# Nanobody variants against a GIY-YIG nuclease family protein

A tryptophan in a helix is the landmark of this site on the target, a GIY-YIG nuclease family protein. The site also includes a loop phenylalanine, a hydrophobic strand and several acidic side chains.

Target sequence: MNWYLYLLECRGGSLYTGITTDVERRYAMHAAGKGARYTRLHPPERIALVVAFDSKSDALKAEYAIKRFSPAEKRRWIAEAGGAAGQPLTAQEDGHR

Starting nanobody: QVQLVESGGGLVQPGGSLRLSCAASGFPEVGLILYRMGWFRQAPGQGLEAVAAIIWISGSTYYADSVKGRFTISRDNSKNTLYLQMNSLRAEDTAVYYCAARLLGVVNDPFNMKVWGQGTLVTVSS

This is the structural model for those sequences.
């Protein structure tokens, strides 16, 4: 089962980091004010980046590390990852088929 | 300006061992934490083969079936260095070995790497 780390671009220019198994559903919850306290106060405007992991444990480790990044570091990552803003990854990467 | 430099290749007898290193420099201040890194090889007259990979932030590893149980990929965060420990080497392991890196993000092709090293030759021969 794939777990996804995602970055949301929120009203006012801030970034929110979360993980989920279903990015589209989770985004809808955030947009409706039912996702998290932060995104209730700072509504999301788009999905800026999505990264797939093979397990929840991997996604949690990534979430912890990435939440400690500065906004500038997160924005450089978004820009350099090929401009994947608003285009969530839906297919699992196979390192070996 | 991001660079990967492999070392540790050479001539070894069948059944022997080698350890390859891949030193990374020029990465952003957070280092390699946002990268998937891997080892690839190309034997004479053959296409490029993915050998092993690691997701830096989580430590999760992946191996080609041909090397499982014999090769170990690992990382040293303090040195920004990726390793490949190759044990029980066989003649068919003879190849040029490449280190490669890609930012986590859009990933539809495991061979779609952004940065490649120059390669290091491993020869397994009596």
């Amino acid at each position: 089962m794939n777990w996804y780390l995602y970055l949301l671009e929120c009203r006012g220019g801030s970034l929110y980091t979360g993980i989920t198994t279903d990015v589209e559903r989770r985004y809808a919850m955030h947009a409706a004010g039912k996702g998290a306290r932060y995104t209730r106060l700072h509504p999301p405007e788009r999905i800026a980046l999505v990264v797939a992991f093979d397990s929840k444990s991997d996604a949690l480790k990534a979430e912890y590390a990435i939440k400690r990044f500065s906004p500038a570091e997160k924005r450089r990552w978004i820009a350099e990852a090929g401009g994947a803003a608003g285009q969530p990854l839906t297919a699992q990467e196979d390192g070996h088929r | 300006q991001v660079q990967l430099v492999e070392s540790g290749g050479g001539l070894v007898q069948p059944g022997g061992s080698l350890r390859l290193s891949c030193a990374a420099s020029g990465f952003p201040e957070v280092g390699l934490i946002l990268y998937r890194m891997g080892w690839f090889r190309q034997a004479p007259g053959q296409g490029l083969e993915a050998v092993a990979a690691i997701i830096w932030i989580s430590g999760s590893t992946y191996y080609a079936d041909s090397v499982k149980g014999r090769f170990t990929i690992s990382r040293d965060n303090s040195k920004n260095t990726l390793y490949l420990q190759m044990n029980s080497l066989r003649a068919e392991d003879t190849a040029v070995y490449y280190c490669a890196a890609r930012l986590l993000g859009v990933v539809n092709d495991p061979f779609n790497m952004k940065v490649w090293g120059q390669g290091t030759l491993v020869t397994v021969s009596s």

Every structure and every effect on binding described here is computed, not measured. Residues are numbered sequentially along each chain, not by an antibody scheme. Each step mutates the template, meaning the best design so far.

At the start, the binder's CDR1 lies against target F69, E73 and the tryptophan, W77. CDR2 meets target D54, D58 and the helix around A65, while CDR3 reaches target V51, W77 and E80.

## Step 1: positions 29 and 110

The mutations are E to P at position 29 in CDR1 and P to Y at position 110 in CDR3. Binder E29 forms a salt bridge with target R76 but also rests against the like-charged E73. Binder P110 has no lasting contact.

Predicted binding improves over the template, and both mutations carry forward. Binder P29 only grazes target R76, while Y110 packs against target D54 and hydrogen bonds to it. Binder S58 gains a hydrogen bond to target D58, and L103 now meets target W77. Relief of charge repulsion may help, as may the new bonds, but neither mutation is tested alone.

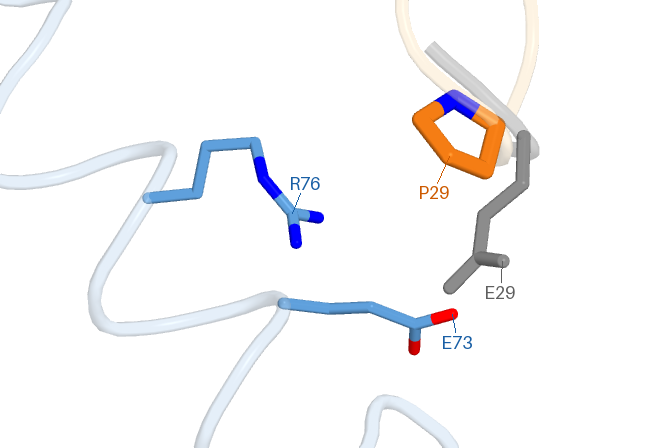
E to P at position 29, with the old side chain gray, the new one orange and target E73 and R76 blue. The close-ups each come from a single predicted structure, whose polar contacts are dashed; the text goes by what most predictions agree on, which may be fewer bonds.

## Step 2: positions 57 and 104

This step changes I to F at position 57 in CDR2 and L to F at position 104 in CDR3. Binder I57 rests on target A62 and A65. Binder L104 touches target F53 and makes a backbone hydrogen bond to W77.

Binding after these mutations is predicted to be far weaker, and no reliable pose emerges. Either ring could be too bulky for its place.

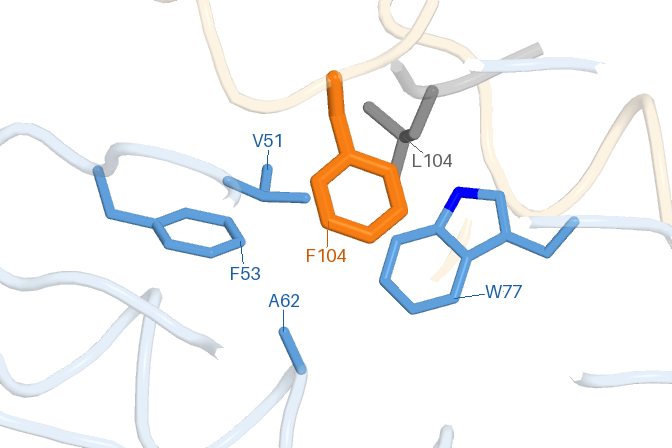
L to F at position 104, with target V51, F53, A62 and W77.

## Step 3: position 104

The single mutation L to I at position 104 alters the same leucine, which contacts target F53 and W77.

With isoleucine, the modelled complex seems far more loosely bound, and its geometry is uncertain. Size and hydrophobicity are preserved, so shape probably matters: isoleucine branches next to the backbone, where it could disturb the hydrogen bond.

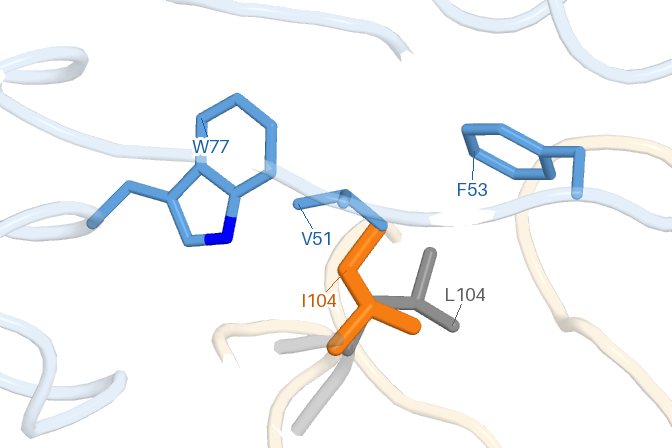
L to I at position 104, with target V51, F53 and W77.

## Step 4: positions 33 and 103

Here I to V at position 33 in CDR1 accompanies L to T at position 103 in CDR3. Binder I33 touches target F69, and L103 spans target W77, E80 and A81.

Computed binding deteriorates versus the template. Binder V33 still reaches target F69, but T103 keeps only target E80. Lost hydrophobic cover on the tryptophan is a plausible cause, though the smaller valine may contribute.

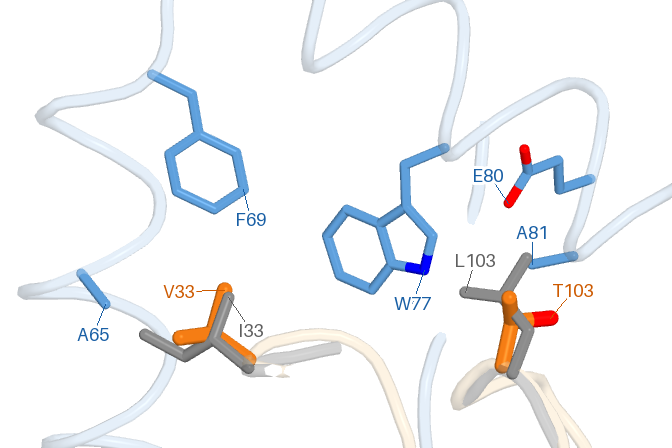
L to T at position 103 and I to V at position 33, with target A65, F69, W77, E80 and A81.

## Step 5: positions 60 and 108

The mutations are S to K at position 60 in CDR2 and N to G at position 108 in CDR3. Binder S60 hydrogen bonds to target D58, and N108 lies against target A52.

Binding after the pair is expected to be much weaker. The pose shifts, and binder K60 forms a salt bridge with target D54. Binder L34, I57 and V107 find new packing, but I57 leaves target A65, and both S58 and position 60 lose target D58. Giving up those short hydrogen bonds may outweigh the gains, although the two mutations cannot be separated here.

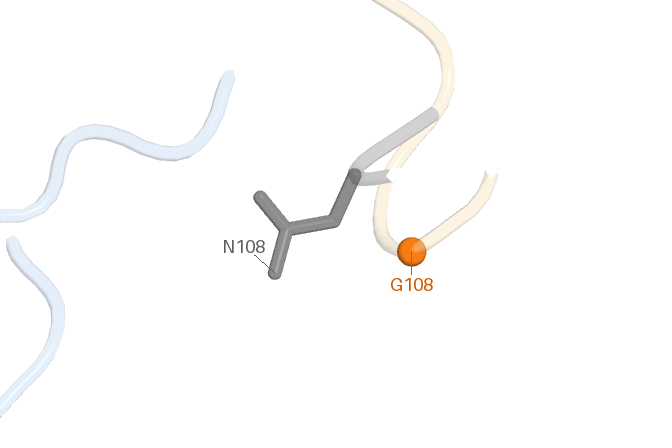
N to G at position 108, with the old binder laid onto the new pose and no target residue near enough to draw.

## Step 6: position 105

The mutation is G to L at position 105 in CDR3, where the glycine skims target V50, V51 and A52.

With leucine, the predicted complex seems far looser and has no dependable pose. The loop probably passes too close to the target strand to fit a large side chain, or needs glycine's backbone freedom.

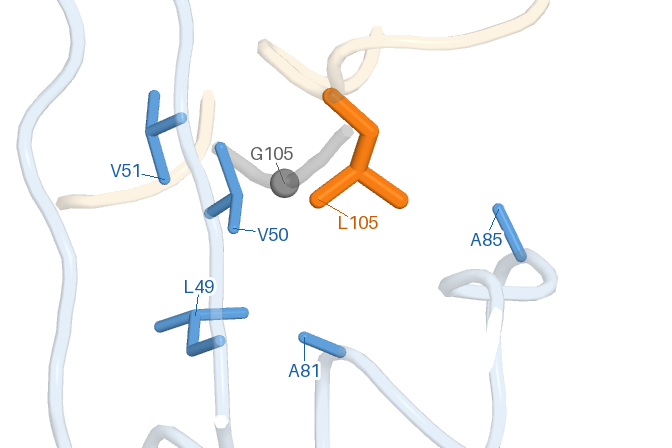
G to L at position 105, with target L49, V50, V51, A81 and A85.

## Step 7: positions 30 and 104

This step combines V to I at position 30 in CDR1 with L to Y at position 104. Binder V30 sits on target F69 and E73, while L104 contacts target F53 and W77.

Predicted binding deteriorates sharply versus the template, and the binder cannot be placed with confidence. A poorly fitting tyrosine would agree with the earlier results at 104, but the effect of I30 is unknown.

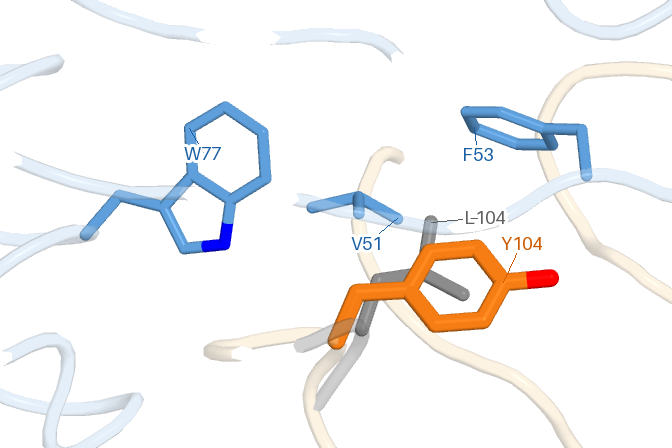
L to Y at position 104, laid onto the earlier pose, with target V51, F53 and W77.

## Step 8: positions 30 and 110

The mutations are V to P at position 30 and Y to P at position 110. Binder V30 touches target F69 and E73, and Y110 packs and hydrogen bonds with target D54.

Binding after these changes is predicted to be stronger, and this variant becomes the template. Binder P30 keeps the valine's partners, while the restored P110 makes no stable contact. The pose shifts so that binder I57 replaces L104 on target F53. Binder N108 leaves target A52, and S58 loses its hydrogen bond to target D58. Consecutive prolines may hold CDR1 in a useful shape, though the change at 110 could also be responsible.

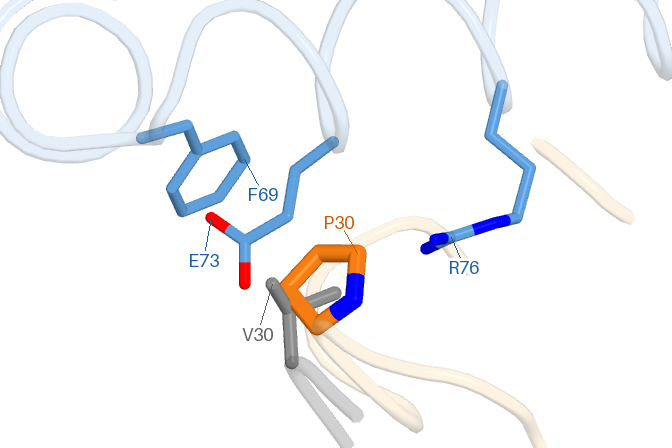
V to P at position 30, with target F69, E73 and R76.

## Step 9: position 34

The mutation is L to V at position 34 in CDR1, where the leucine bridges target F69 and W77.

With valine, the computed complex seems much more loosely bound, leaving no trustworthy contacts to inspect. Valine is probably too short to reach both aromatic rings.

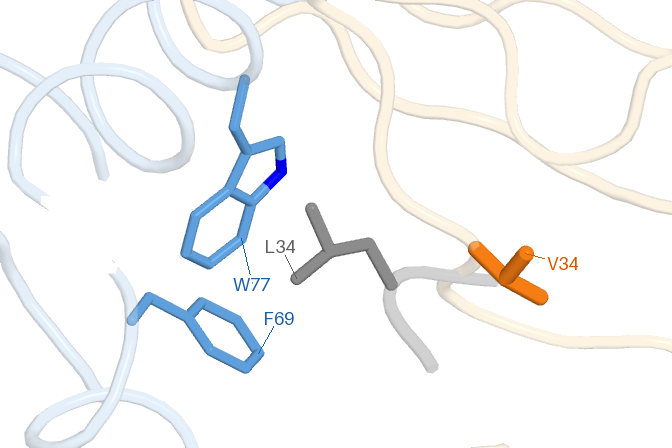
L to V at position 34, laid onto the earlier pose, with target F69 and W77.

## Step 10: positions 34 and 104

Here L to I at position 34 joins L to N at position 104. Binder L34 touches target F69 and W77. Binder L104 now rests on target V51, keeping its backbone bond to W77.

Modelled binding falls far below the template's, with no reliable pose. Isoleucine changes the branching and asparagine puts a polar amide at a hydrophobic contact, so either could be at fault.

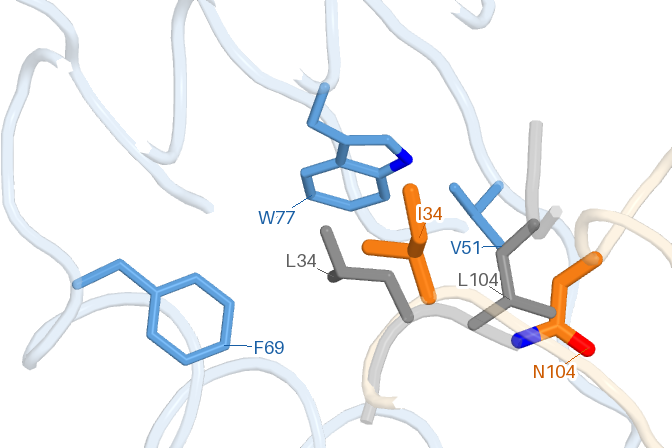
L to N at position 104 and L to I at position 34, laid onto the earlier pose, with target V51, F69 and W77.

## Step 11: position 35

The mutation is Y to N at position 35 in CDR1. The tyrosine only brushes target E80.

Binding after this mutation is predicted to be far weaker, and the pose is uncertain. So light a contact does not explain the loss. The ring may instead support the binder's own loops.

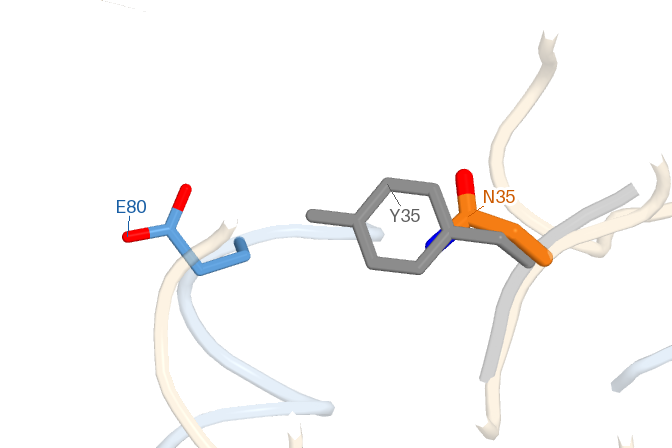
Y to N at position 35, with target E80.

## Step 12: positions 29 and 30

This step changes P to K at position 29 and P to Y at position 30. Binder P29 makes a backbone hydrogen bond to target R76, and P30 lies on target F69 and E73.

With both prolines replaced, the modelled complex seems more loosely bound. Binder Y30 keeps the same partners, but K29 has no lasting contact. The lost hydrogen bond, a more flexible loop or a positive charge near target R76 could each contribute.

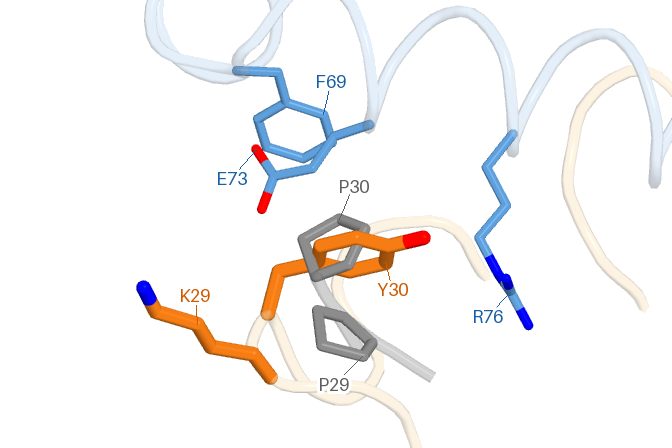
P to Y at position 30 and P to K at position 29, with target F69, E73 and R76.

## Step 13: positions 60 and 104

The mutations are S to A at position 60 and L to A at position 104. Binder S60 hydrogen bonds to target D58, and L104 contacts target V51 and W77.

Predicted binding deteriorates greatly versus the template, and no clear pose results. One alanine removes a hydroxyl and the other most of a hydrophobic side chain, and either loss might suffice.

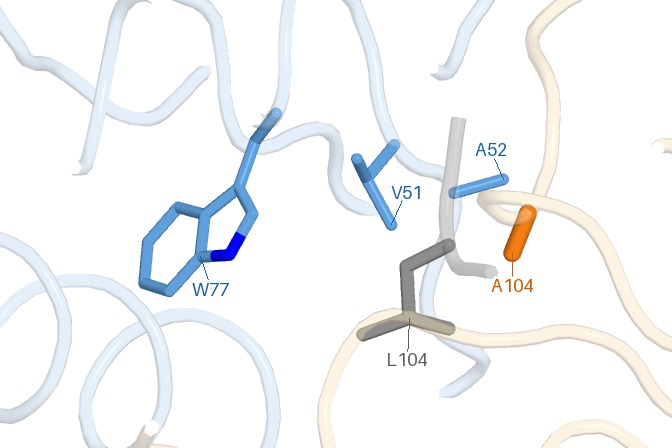
L to A at position 104, with target V51, A52 and W77.

## Step 14: positions 58 and 60

CDR2 receives S to R at position 58 and S to T at position 60. Both serines meet target D58, the first by packing and the second through a hydrogen bond.

Binding after the pair is computed to be far weaker, with no dependable placement. Although arginine complements the aspartate's charge and threonine keeps a hydroxyl, there may be too little room for them.

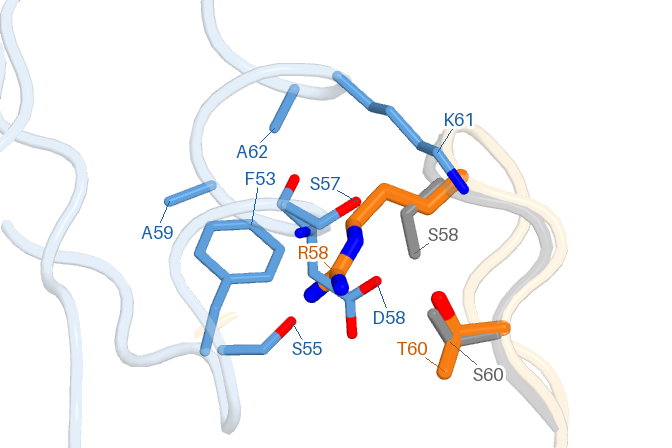
S to R at position 58 and S to T at position 60, laid onto the earlier pose, with target F53, S55, S57, D58, A59, K61 and A62.

## Step 15: position 108

The mutation N to G at position 108 now comes alone. In this template the asparagine has no stable target contact.

With glycine, the predicted complex seems more tightly bound, and the mutation carries forward. Binder G108 has no stable contact either, but R36 gains packing on target D94. The benefit is probably indirect, perhaps through an easier turn in CDR3. This suggests that the lysine causes the loss in step 5, although the templates differ.

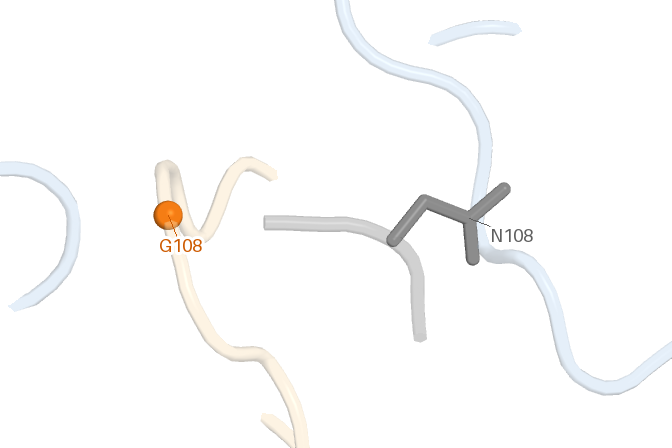
N to G at position 108, with the old binder laid onto the new pose and no target residue within drawing range.

## Step 16: positions 35 and 105

The mutations are Y to Q at position 35 and G to D at position 105. Binder Y35 grazes target E80, and G105 lightly touches target L49, V50, V51 and A81.

Computed binding deteriorates steeply versus the template, and the pose is unresolved. Both positions are sensitive when mutated alone, so the missing ring and a charge beside a hydrophobic strand are both plausible causes.

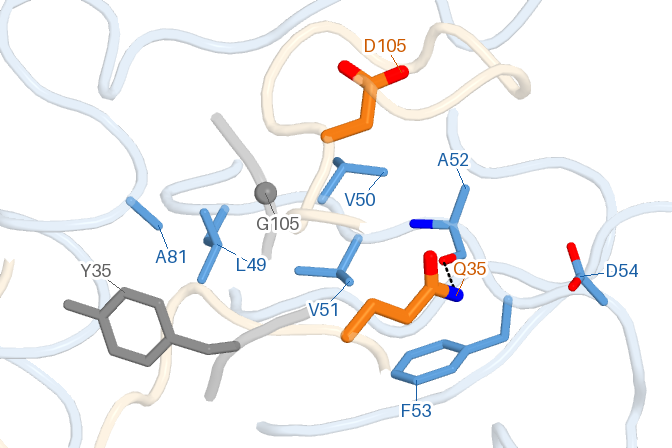
G to D at position 105 and Y to Q at position 35, with target L49, V50, V51, A52, F53, D54 and A81.

## The best design

The step 15 variant ranks highest: QVQLVESGGGLVQPGGSLRLSCAASGFPPPGLILYRMGWFRQAPGQGLEAVAAIIWISGSTYYADSVKGRFTISRDNSKNTLYLQMNSLRAEDTAVYYCAARLLGVVGDPFNMKVWGQGTLVTVSS

It differs from the start by E to P at position 29, V to P at position 30 and N to G at position 108. Its predicted binding is far better than the start's, though the modelled interface is only moderately confident.

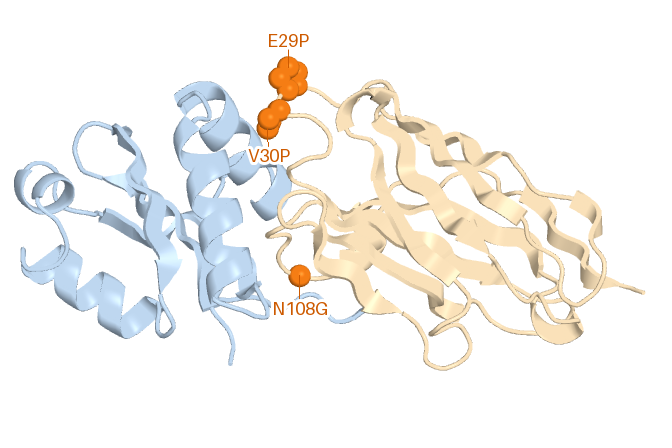
The whole final complex, with the target pale blue, the binder pale orange and side chains that differ from the start as orange spheres.

## What this target wants

The predictions favor a closely fitted aliphatic center. Binder I33 and L34 cover target F69, binder L34 and L103 cover target W77, and binder I57 lies on target F53, A62, A65 and I66. Binder L104 packs against target V51 while its backbone bonds to W77. The evidence for leucine is clearest at 34 and 104, where even conservative single mutations sharply weaken predicted binding.

At the polar edge, binder S58 and S60 meet target D58, binder Y62 hydrogen bonds to target D54, and binder R36 and R102 meet target D94, R102 through a salt bridge. Small serines appear preferred, though they are only mutated in pairs of changes. The tyrosine and arginines are never varied.

For the binder's loops, the predictions favor prolines at 29 and 30, tyrosine at 35 and glycines at 105 and 108, even where direct contact is slight or absent. They argue against reshaping the central leucines, removing the ring at 35 or adding bulk at 105. More tentatively, they disfavor a charge at 29 or 105 and long basic side chains facing target D58.